A tryptophan, nestled between two closely spaced cysteines, is the landmark of this site on a DSBA-like thioredoxin domain-containing protein from the sordariomyceta fungi. The design facing it is a helical minibinder of 82 residues. Every structure and outcome here is a model's prediction, not an experimental result.

The target sequence: MAIIEIQVISDIICAWCYIAKRNLDAAISLYQKTYPGGKEDTFLITWTPYYLDYNPHPFSVEKHTLIDVRLPDTTPQQRTALTERMNRLGRGVGIQFNWGGKIGPHTRDAHRLIHLAQIRWAESKLDKDGEMQNTLVEGLFEAYHVLAQDVSERSVLRSIALRAGIDAAQVDRWLDSDEGASVVDQQAKESKEMTNAGVPLFIIQKKHRIDSASDPVDLMRVFIQVRKMQSS

The starting binder: DAERERRRQARRAVAFKAFLKFWENATQRELKEAFERVKAAKRATSSPELRDVYSFLMSLFSFVFFDFGIDFTDDDIREAKQ

Here is the predicted structure of the unmutated complex.
């Protein structure tokens, strides 16, 4: 039995990060099904914040407003042509991207919830697979990228956290406070210093860096490499 | 005047087609490297026509970066708008 540590540096509003999450899930499943003894191996996944900060306003805005500012000299048809690659890549991993809805002023509170889930995982001897964290991260990506929901809104975050299994009283206490904010902000600052190509970034066993939303087979190849290096 | 605008749009149409072809399979690294080259080219040219094309290309990069998770600096955003 081996422990494979994976740090994923990401932001919830990053479309490539959602594709990367799906590829990571697929890579782990493929490894466990095909590598001898792989079902006995444990994946420790840490989701580390990165702040893309696309919305400069201190309030939520419609995404098209930001696009109109950034791309004033294009037609709707040209914009559609540019998104078609991402729509195709999304379909390849089961994501039907919805480019509508609002974007909040920051993603701090979403990352604070992920941090809470990591604390709960570390405290629970019964949650050995990190299912709460995985469900929460998937829910946050889906809310923004598929359901076109504003992941800076308390009601949205609360609903996602409850569905992931976090206790309602704890969610409310967390969202009504600044708890975890300084930790998340510091991690996001360090993440910017670590990455030159943006997000997503995978760091496997604290040394193998993969700076793209890699194909599941490519990720699995690195898992196998790392697993063999742990064997004497 | 109307003819100048027509020529400007024609240059932009050619640039858009080239960008779209590049974009189809560009990696995150290739996109960032191409953006830096376009930015450098914009800074280097004295041609108003070329400056317009490079500004347009920089806005196209800005749009696809929004979808990719490649961060922009405040200075990059400002320069793209010039």
């Amino acid at each position: 039995m081996a422990i494979i540590e994976i740090q994923v540096i990401s932001d919830i509003i990053c479309a490539w990060c959602y594709i990367a999450k799906r590829n990571l899930d697929a890579a782990i499943s493929l490894y466990q099904k095909t590598y001898p003894g792989g079902k006995e191996d444990t994946f420790l996944i840490t989701w580390t914040p990165y702040y893309l900060d696309y919305n400069p306003h201190p309030f939520s805005v419609e995404k098209h407003t930001l696009i109109d500012v950034r791309l004033p000299d294009t037609t709707p048809q040209q914009r559609t042509a540019l998104t078609e690659r991402m729509n195709r890549l999304g379909r390849g991993v089961g994501i039907q991207f919805n480019w509508g809805g609002k974007i909040g002023p920051h993603t701090r509170d979403a990352h604070r919830l992920i941090h809470l889930a990591q604390i709960r995982w570390a405290e629970s001897k019964l949650d050995k697979d990190g299912e709460m964290q995985n469900t929460l991260v998937e829910g946050l990506f889906e809310a923004y990228h598929v359901l076109a929901q504003d992941v800076s809104e308390r009601s949205v975050l609360r609903s996602i956290a409850l569905r992931a299994g976090i206790d309602a009283a704890q969610v409310d206490r967390w969202l009504d406070s600044d708890e975890g904010a300084s930790v998340v902000d510091q991690q996001a600052k360090e993440s910017k210093e670590m990455t030159n190509a943006g997000v997503p970034l995978f760091i496997i066993q604290k040394k193998h860096r993969i700076d793209s939303a890699s194909d599941p087979v490519d990720l699995m190849r690195v898992f196998i490499q790392v697993r063999k290096m742990q064997s004497s | 005047d109307a003819e100048r605008e027509r020529r400007r749009q024609a240059r932009r149409a050619v640039a858009f087609k080239a960008f779209l072809k590049f974009w189809e399979n560009a990696t995150q690294r290739e996109l960032k490297e191409a953006f830096e080259r376009v930015k450098a080219a914009k800074r280097a040219t004295s041609s108003p026509e070329l400056r317009d094309v490079y500004s347009f290309l920089m806005s196209l990069f800005s749009f696809v970066f929004f979808d990719f998770g490649i961060d922009f600096t405040d200075d990059d955003i400002r320069e793209a708008k010039q």

Each round makes substitutions in the current lead, the best binder so far, and only an improvement is carried forward.

In round 1, Arg29→Ala + Leu60→Val leaves the design an equally good binder by prediction. On helix 2, alanine gives up the arginine's salt bridge to target Asp211. On helix 3, valine settles against target Leu82, which the leucine only grazes. A loss and a gain may cancel, or neither may matter much. The starting design remains the current lead.

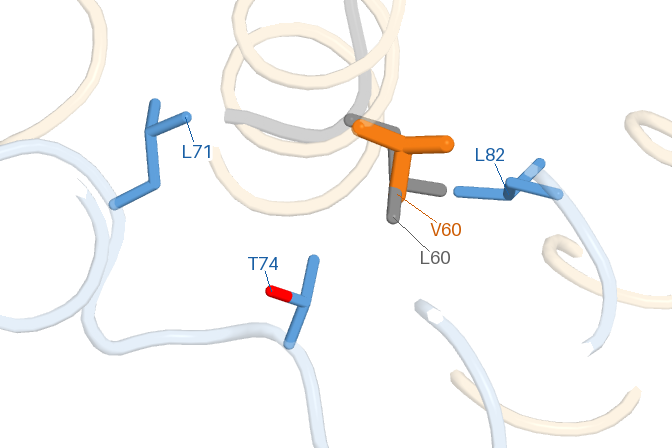
Leu60→Val with target Leu71, Thr74 and Leu82, showing the old side chain in gray, the new one in orange and the target's residues in blue. Here and below, any dashes link polar atoms that lie close in one sampled model; only those that persist from model to model count as bonds in the text.

Swapping in Phe16→Tyr in round 2 is predicted to leave binding about where it was. Either ring, projecting from helix 1, lies against target Gln78 and Leu82. The tyrosine hydroxyl adds a hydrogen bond to the backbone of that glutamine, but such a bond may only replace one made with water.

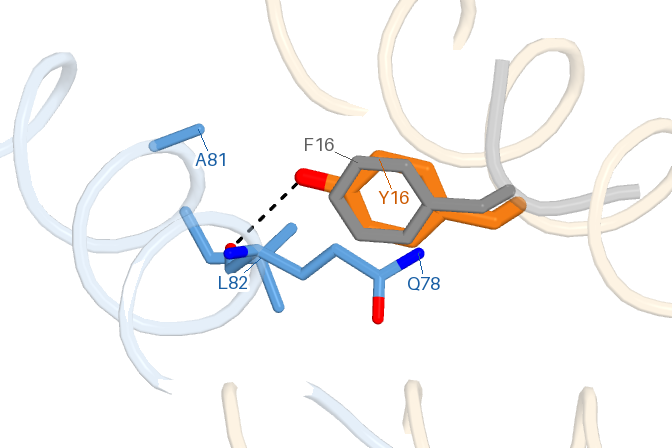
Phe16→Tyr with target Gln78, Ala81 and Leu82.

The round 3 binder, with Asp67→Ile + Asp71→Pro, is a stronger predicted hit than the current lead. On helix 3, the new isoleucine keeps the aspartate's contact with target Trp99 and also reaches the target's own Ile67. In the following loop, proline gives up a salt bridge to target Lys192, keeps the contact with target Tyr50, and adds target Leu52 and Gly198. Nearby backbone hydrogen bonds rearrange, and binder Ile70 meets the landmark tryptophan, target Trp16.

Both substitutions remove a charge from largely nonpolar surroundings, and proline may also steady the loop. Since they arrive together, neither can take the credit alone. Both are carried forward.

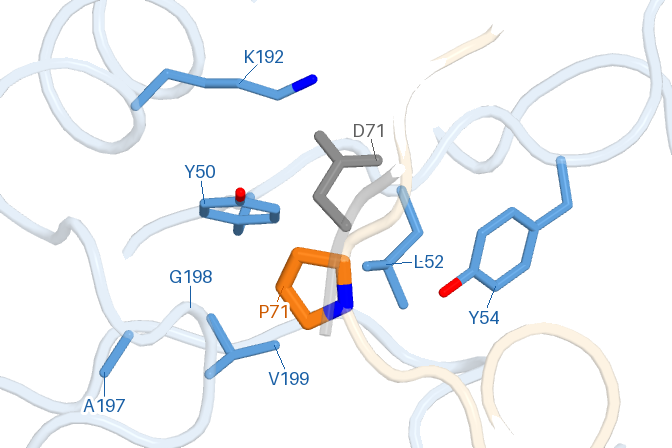
Asp71→Pro with target residues including Tyr50, Leu52, Lys192 and Gly198.

In round 4, Ala26→Asp makes the design a weaker binder in the model, and alanine stays. This position, in the loop after helix 1, hydrogen bonds to target Arg85 through its backbone in both versions. The aspartate forms no salt bridge with that arginine, while binder Gln28 loses contact with target Trp16. The added charge may unsettle the loop without earning anything in return.

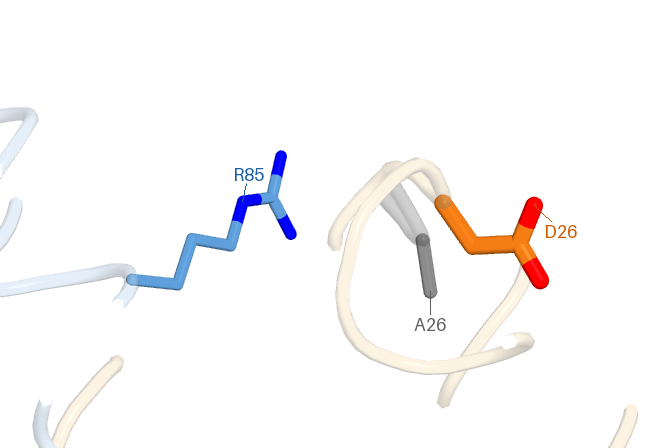
Ala26→Asp with target Arg85.

Introducing Ser62→Leu in round 5 is expected to give a stronger binder of the target. The serine on helix 3 hydrogen bonds to target Arg70, whereas leucine rests against target Pro72. Along the same helix, binder Phe56, Ser59 and Val64 pick up target Gln78, Pro72 and Leu82, respectively. Some contacts go, including the salt bridge from binder Arg12 to target Asp73, but a better seated helix plausibly outweighs them. Leu62 joins the current lead.

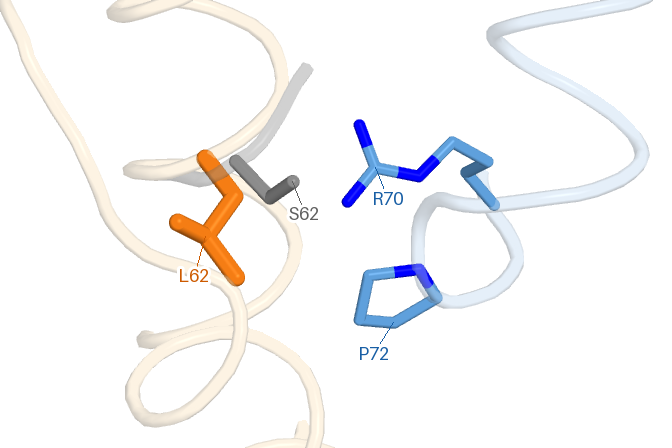
Ser62→Leu with target Arg70 and Pro72.

With Lys81→Trp, the round 6 binder is computed to be a comparable hit to the current lead. Both residues, on helix 4, hydrogen bond to the backbone of target Arg70 and touch target Pro72. Tryptophan loses target Leu71, and binder Leu62 comes away from target Pro72, although the salt bridge from binder Arg12 returns. The big ring seems only to reshuffle contacts, and lysine stays.

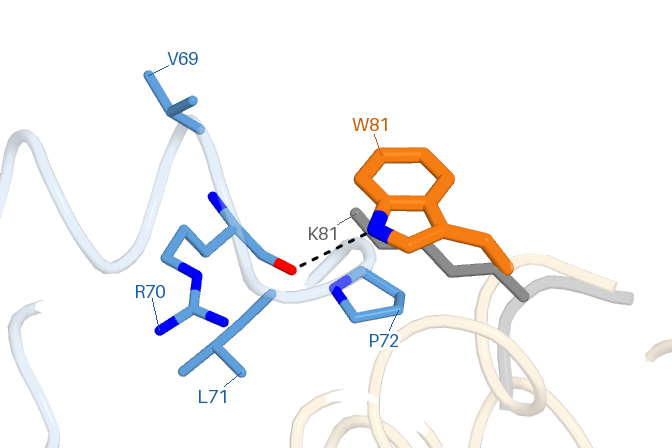
Lys81→Trp with target Val69, Arg70, Leu71 and Pro72.

Round 7's Leu60→Met leaves predicted binding equally good. Leucine on helix 3 only brushes target Thr74, Gln78 and Leu82, while the longer, more flexible methionine makes firmer contact with the threonine and glutamine. Extra reach toward these polar residues apparently buys little.

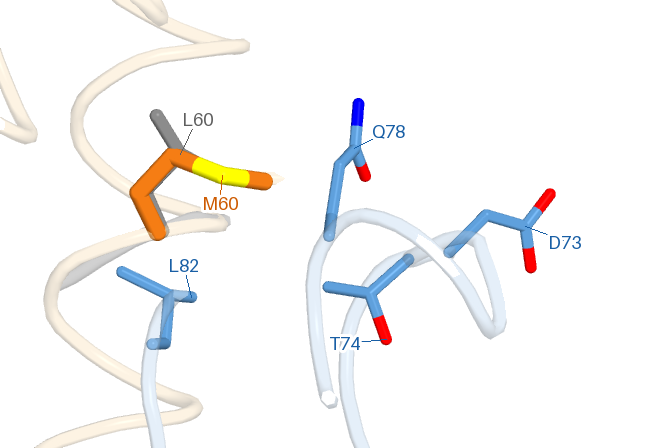
Leu60→Met with target Asp73, Thr74, Gln78 and Leu82.

Swapping in Phe68→Ala in round 8 yields a stronger modelled binder. In the current lead, this phenylalanine at the end of helix 3 lies against target Trp16 and Met86. Alanine touches both as well, and its backbone hydrogen bonds to the backbones of target Ala15 and Trp16. Binder Gln28 also regains target Trp16 and engages target Ala197, through packing and a hydrogen bond to its backbone.

A likely reading is that the ring acts as a spacer, and a methyl group lets the two main chains draw together. Ala68 is carried forward.

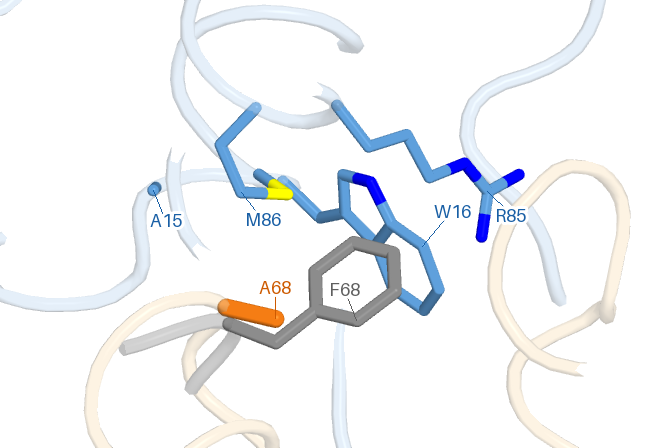
Phe68→Ala with target Ala15, Trp16, Arg85 and Met86.

The binder with Phe72→Trp, in round 9, is predicted to be on a par with the current lead. In the loop before helix 4, either ring sits against target Tyr54 and Leu71. Contacts elsewhere shift in both directions, but the larger ring finds no new partner, suggesting that phenylalanine already covers the useful surface.

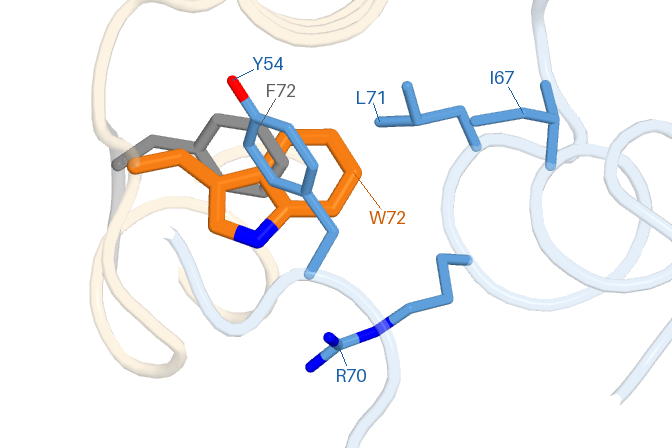
Phe72→Trp with target Tyr54, Ile67, Arg70 and Leu71.

In round 10, Asn25→Thr leaves an equally good binder in the model. Both residues, at the end of helix 1, only skim target Arg85. Exchanging small polar side chains at the rim probably gives the target little to distinguish.

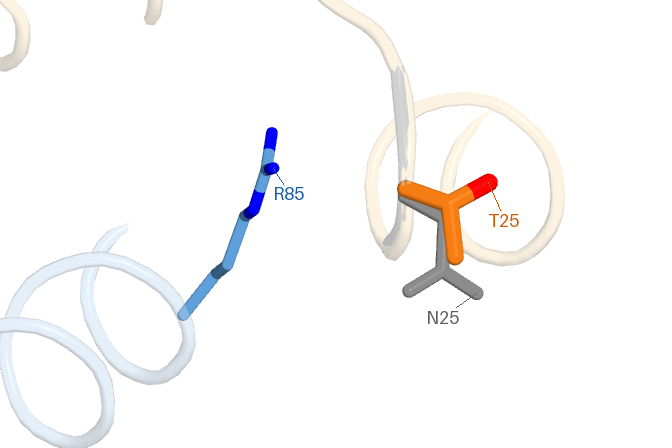
Asn25→Thr with target Arg85.

Putting in Leu20→Val in round 11 is expected to leave affinity much the same. The shorter side chain on helix 1 loses target Ala81 and just grazes target Leu82. Meanwhile binder Trp23 slips off target Trp16, and binder Leu60 gains target Leu82. The leucine's contact looks dispensable, though nothing is gained by removing it.

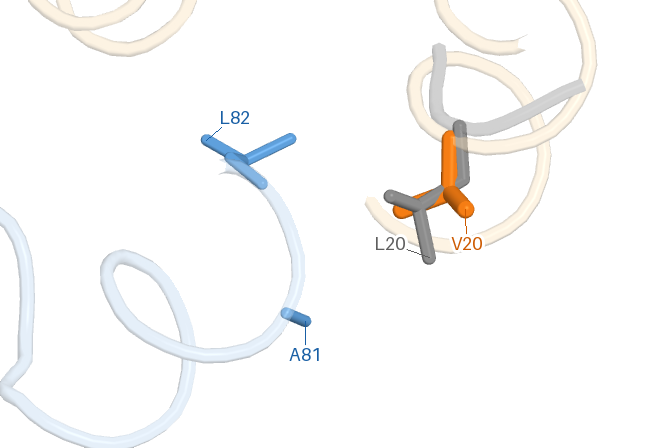
Leu20→Val with target Ala81 and Leu82.

Round 12's binder, carrying Asn25→Asp + Gln28→Pro, is a comparable predicted hit to the current lead. Position 25 still hardly reaches target Arg85, despite its new opposite charge. Proline keeps the contact with target Trp16 but loses the glutamine's packing on target Ala197 and its hydrogen bonds to the backbones of target Ala197 and Val199. The contacts do not explain why this costs nothing, although proline often suits the first turn of a helix, as here in helix 2.

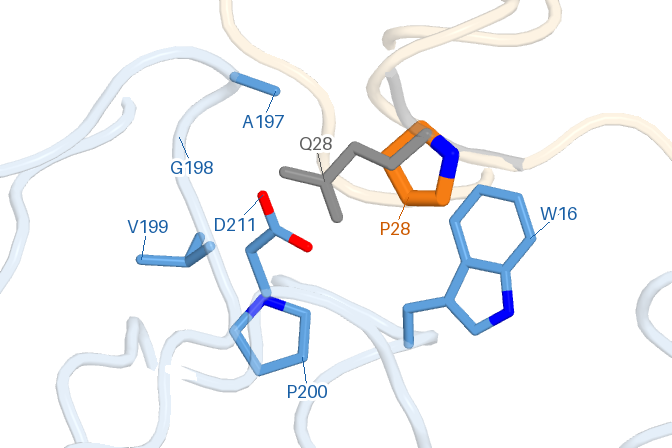
Gln28→Pro with target residues including Trp16, Ala197 and Val199.

In round 13, Leu60→Val + Phe72→Tyr leaves computed binding level with the current lead. Valine again meets target Leu82, while tyrosine keeps target Tyr54 and lets go of target Leu71. Alongside the earlier valine and methionine variants, this suggests that position 60 tolerates several nonpolar shapes, though valine has not been tested alone.

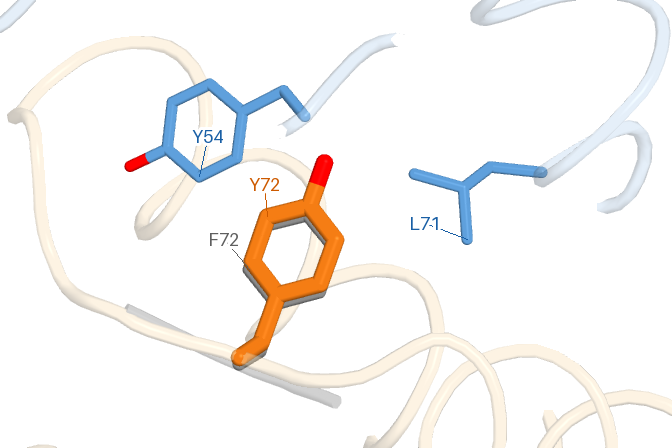
Phe72→Tyr with target Tyr54 and Leu71.

Swapping in Phe66→Tyr in round 14 gives an equally good predicted binder of the target. The phenylalanine on helix 3 nestles among target Tyr54, Lys63, Leu66, Ile67 and Leu71, and tyrosine retains all but the lysine. The shared ring presumably does the work, as the hydroxyl finds no steady hydrogen bond to the target.

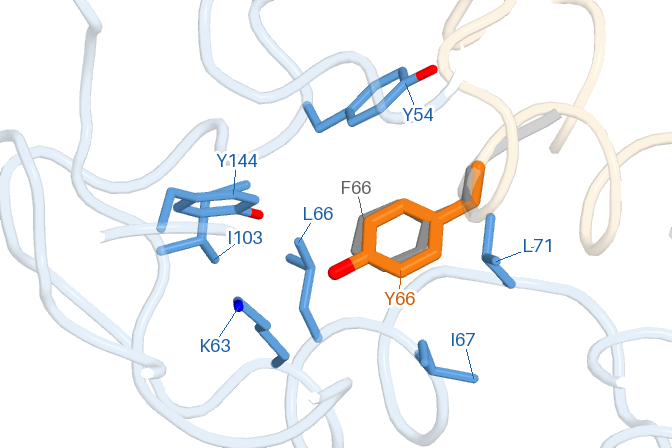
Phe66→Tyr with target residues including Tyr54, Lys63, Leu66, Ile67 and Leu71.

With Phe19→Tyr + Asp74→Glu, the round 15 binder is modelled as a comparable hit. The ring on helix 1 still leans on target Leu82, and the acid on helix 4 still forms a salt bridge with target Arg70. Each substitution preserves the chemistry in use, which probably accounts for the tie.

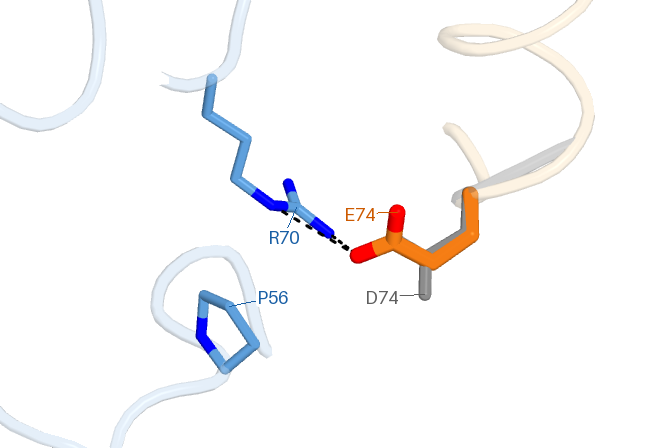
Asp74→Glu with target Pro56 and Arg70.

In round 16, Pro71→Arg leaves the design just as good a binder by prediction. Arginine keeps target Tyr50 but trades target Leu52 and Gly198 for target Lys192, bringing like charges close together. Elsewhere, binder Lys32 gains a hydrogen bond to the backbone of target Asn196, which may compensate. Proline stays, yet appears not to be essential. That hints at a larger role for the isoleucine in round 3, without proving it.

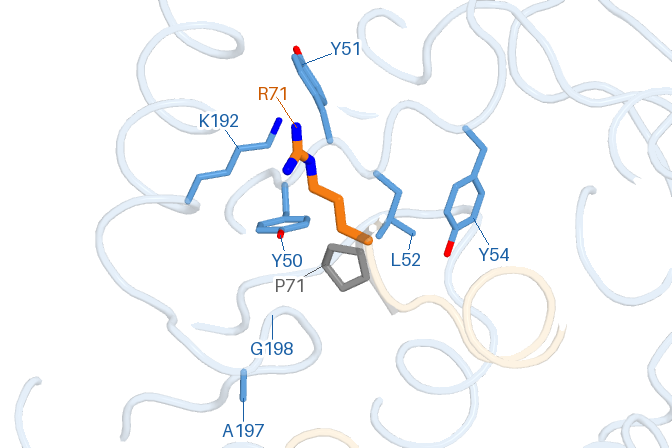
Pro71→Arg with target residues including Tyr50, Leu52, Lys192 and Gly198.

Introducing Arg51→Ala in round 17 is expected to leave binding essentially unchanged. Neither side chain at this helix 3 position holds a lasting contact with the target, so there is presumably little to lose or gain. The current lead stands.

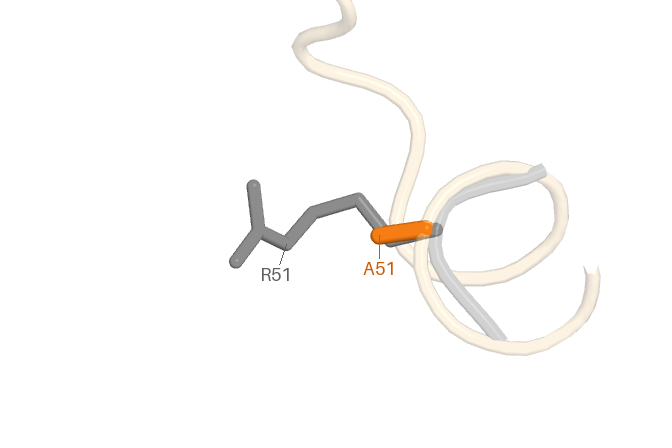
Arg51→Ala, with no target residue close enough to be drawn.

The best design overall is the one from round 8, which carries Ser62→Leu + Asp67→Ile + Phe68→Ala + Asp71→Pro. It is predicted to be a far better binder than the start, and its interface is modelled with confidence.

Its sequence: DAERERRRQARRAVAFKAFLKFWENATQRELKEAFERVKAAKRATSSPELRDVYSFLMSLFLFVFFIAGIPFTDDDIREAKQ

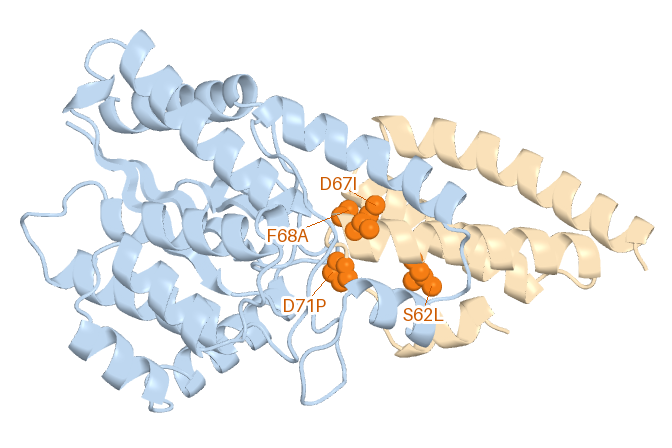
The whole final complex, with the target in pale blue, the binder in pale orange and the side chains that differ from the start as orange spheres.

The predictions favor a broad nonpolar face built around helix 3 and the loop after it. Binder Phe63 and Phe66 set aromatic rings against target Ile67 and its neighbors, with tyrosine also acceptable at 66. Leucine suits position 62, beside target Pro72, and the isoleucine at binder position 67 fits against target Thr83, Met86 and Trp99. Position 68 does better small, with its backbone paired to target Ala15 and Trp16. Position 71 accepts proline or arginine, and position 72 accommodates different aromatic rings against target Tyr54.

Around that core, aromatic residues at binder positions 16, 19 and 23 cover target Leu82, the backbone near the end of helix 1 holds target Arg85, and an acid at binder position 74 pairs with target Arg70. The predictions argue against aspartate at 26, serine at 62, a bulky ring at 68, and the pair of aspartates at 67 and 71. They show no reward for enlarging rings or adding hydroxyls where an aromatic side chain already fits.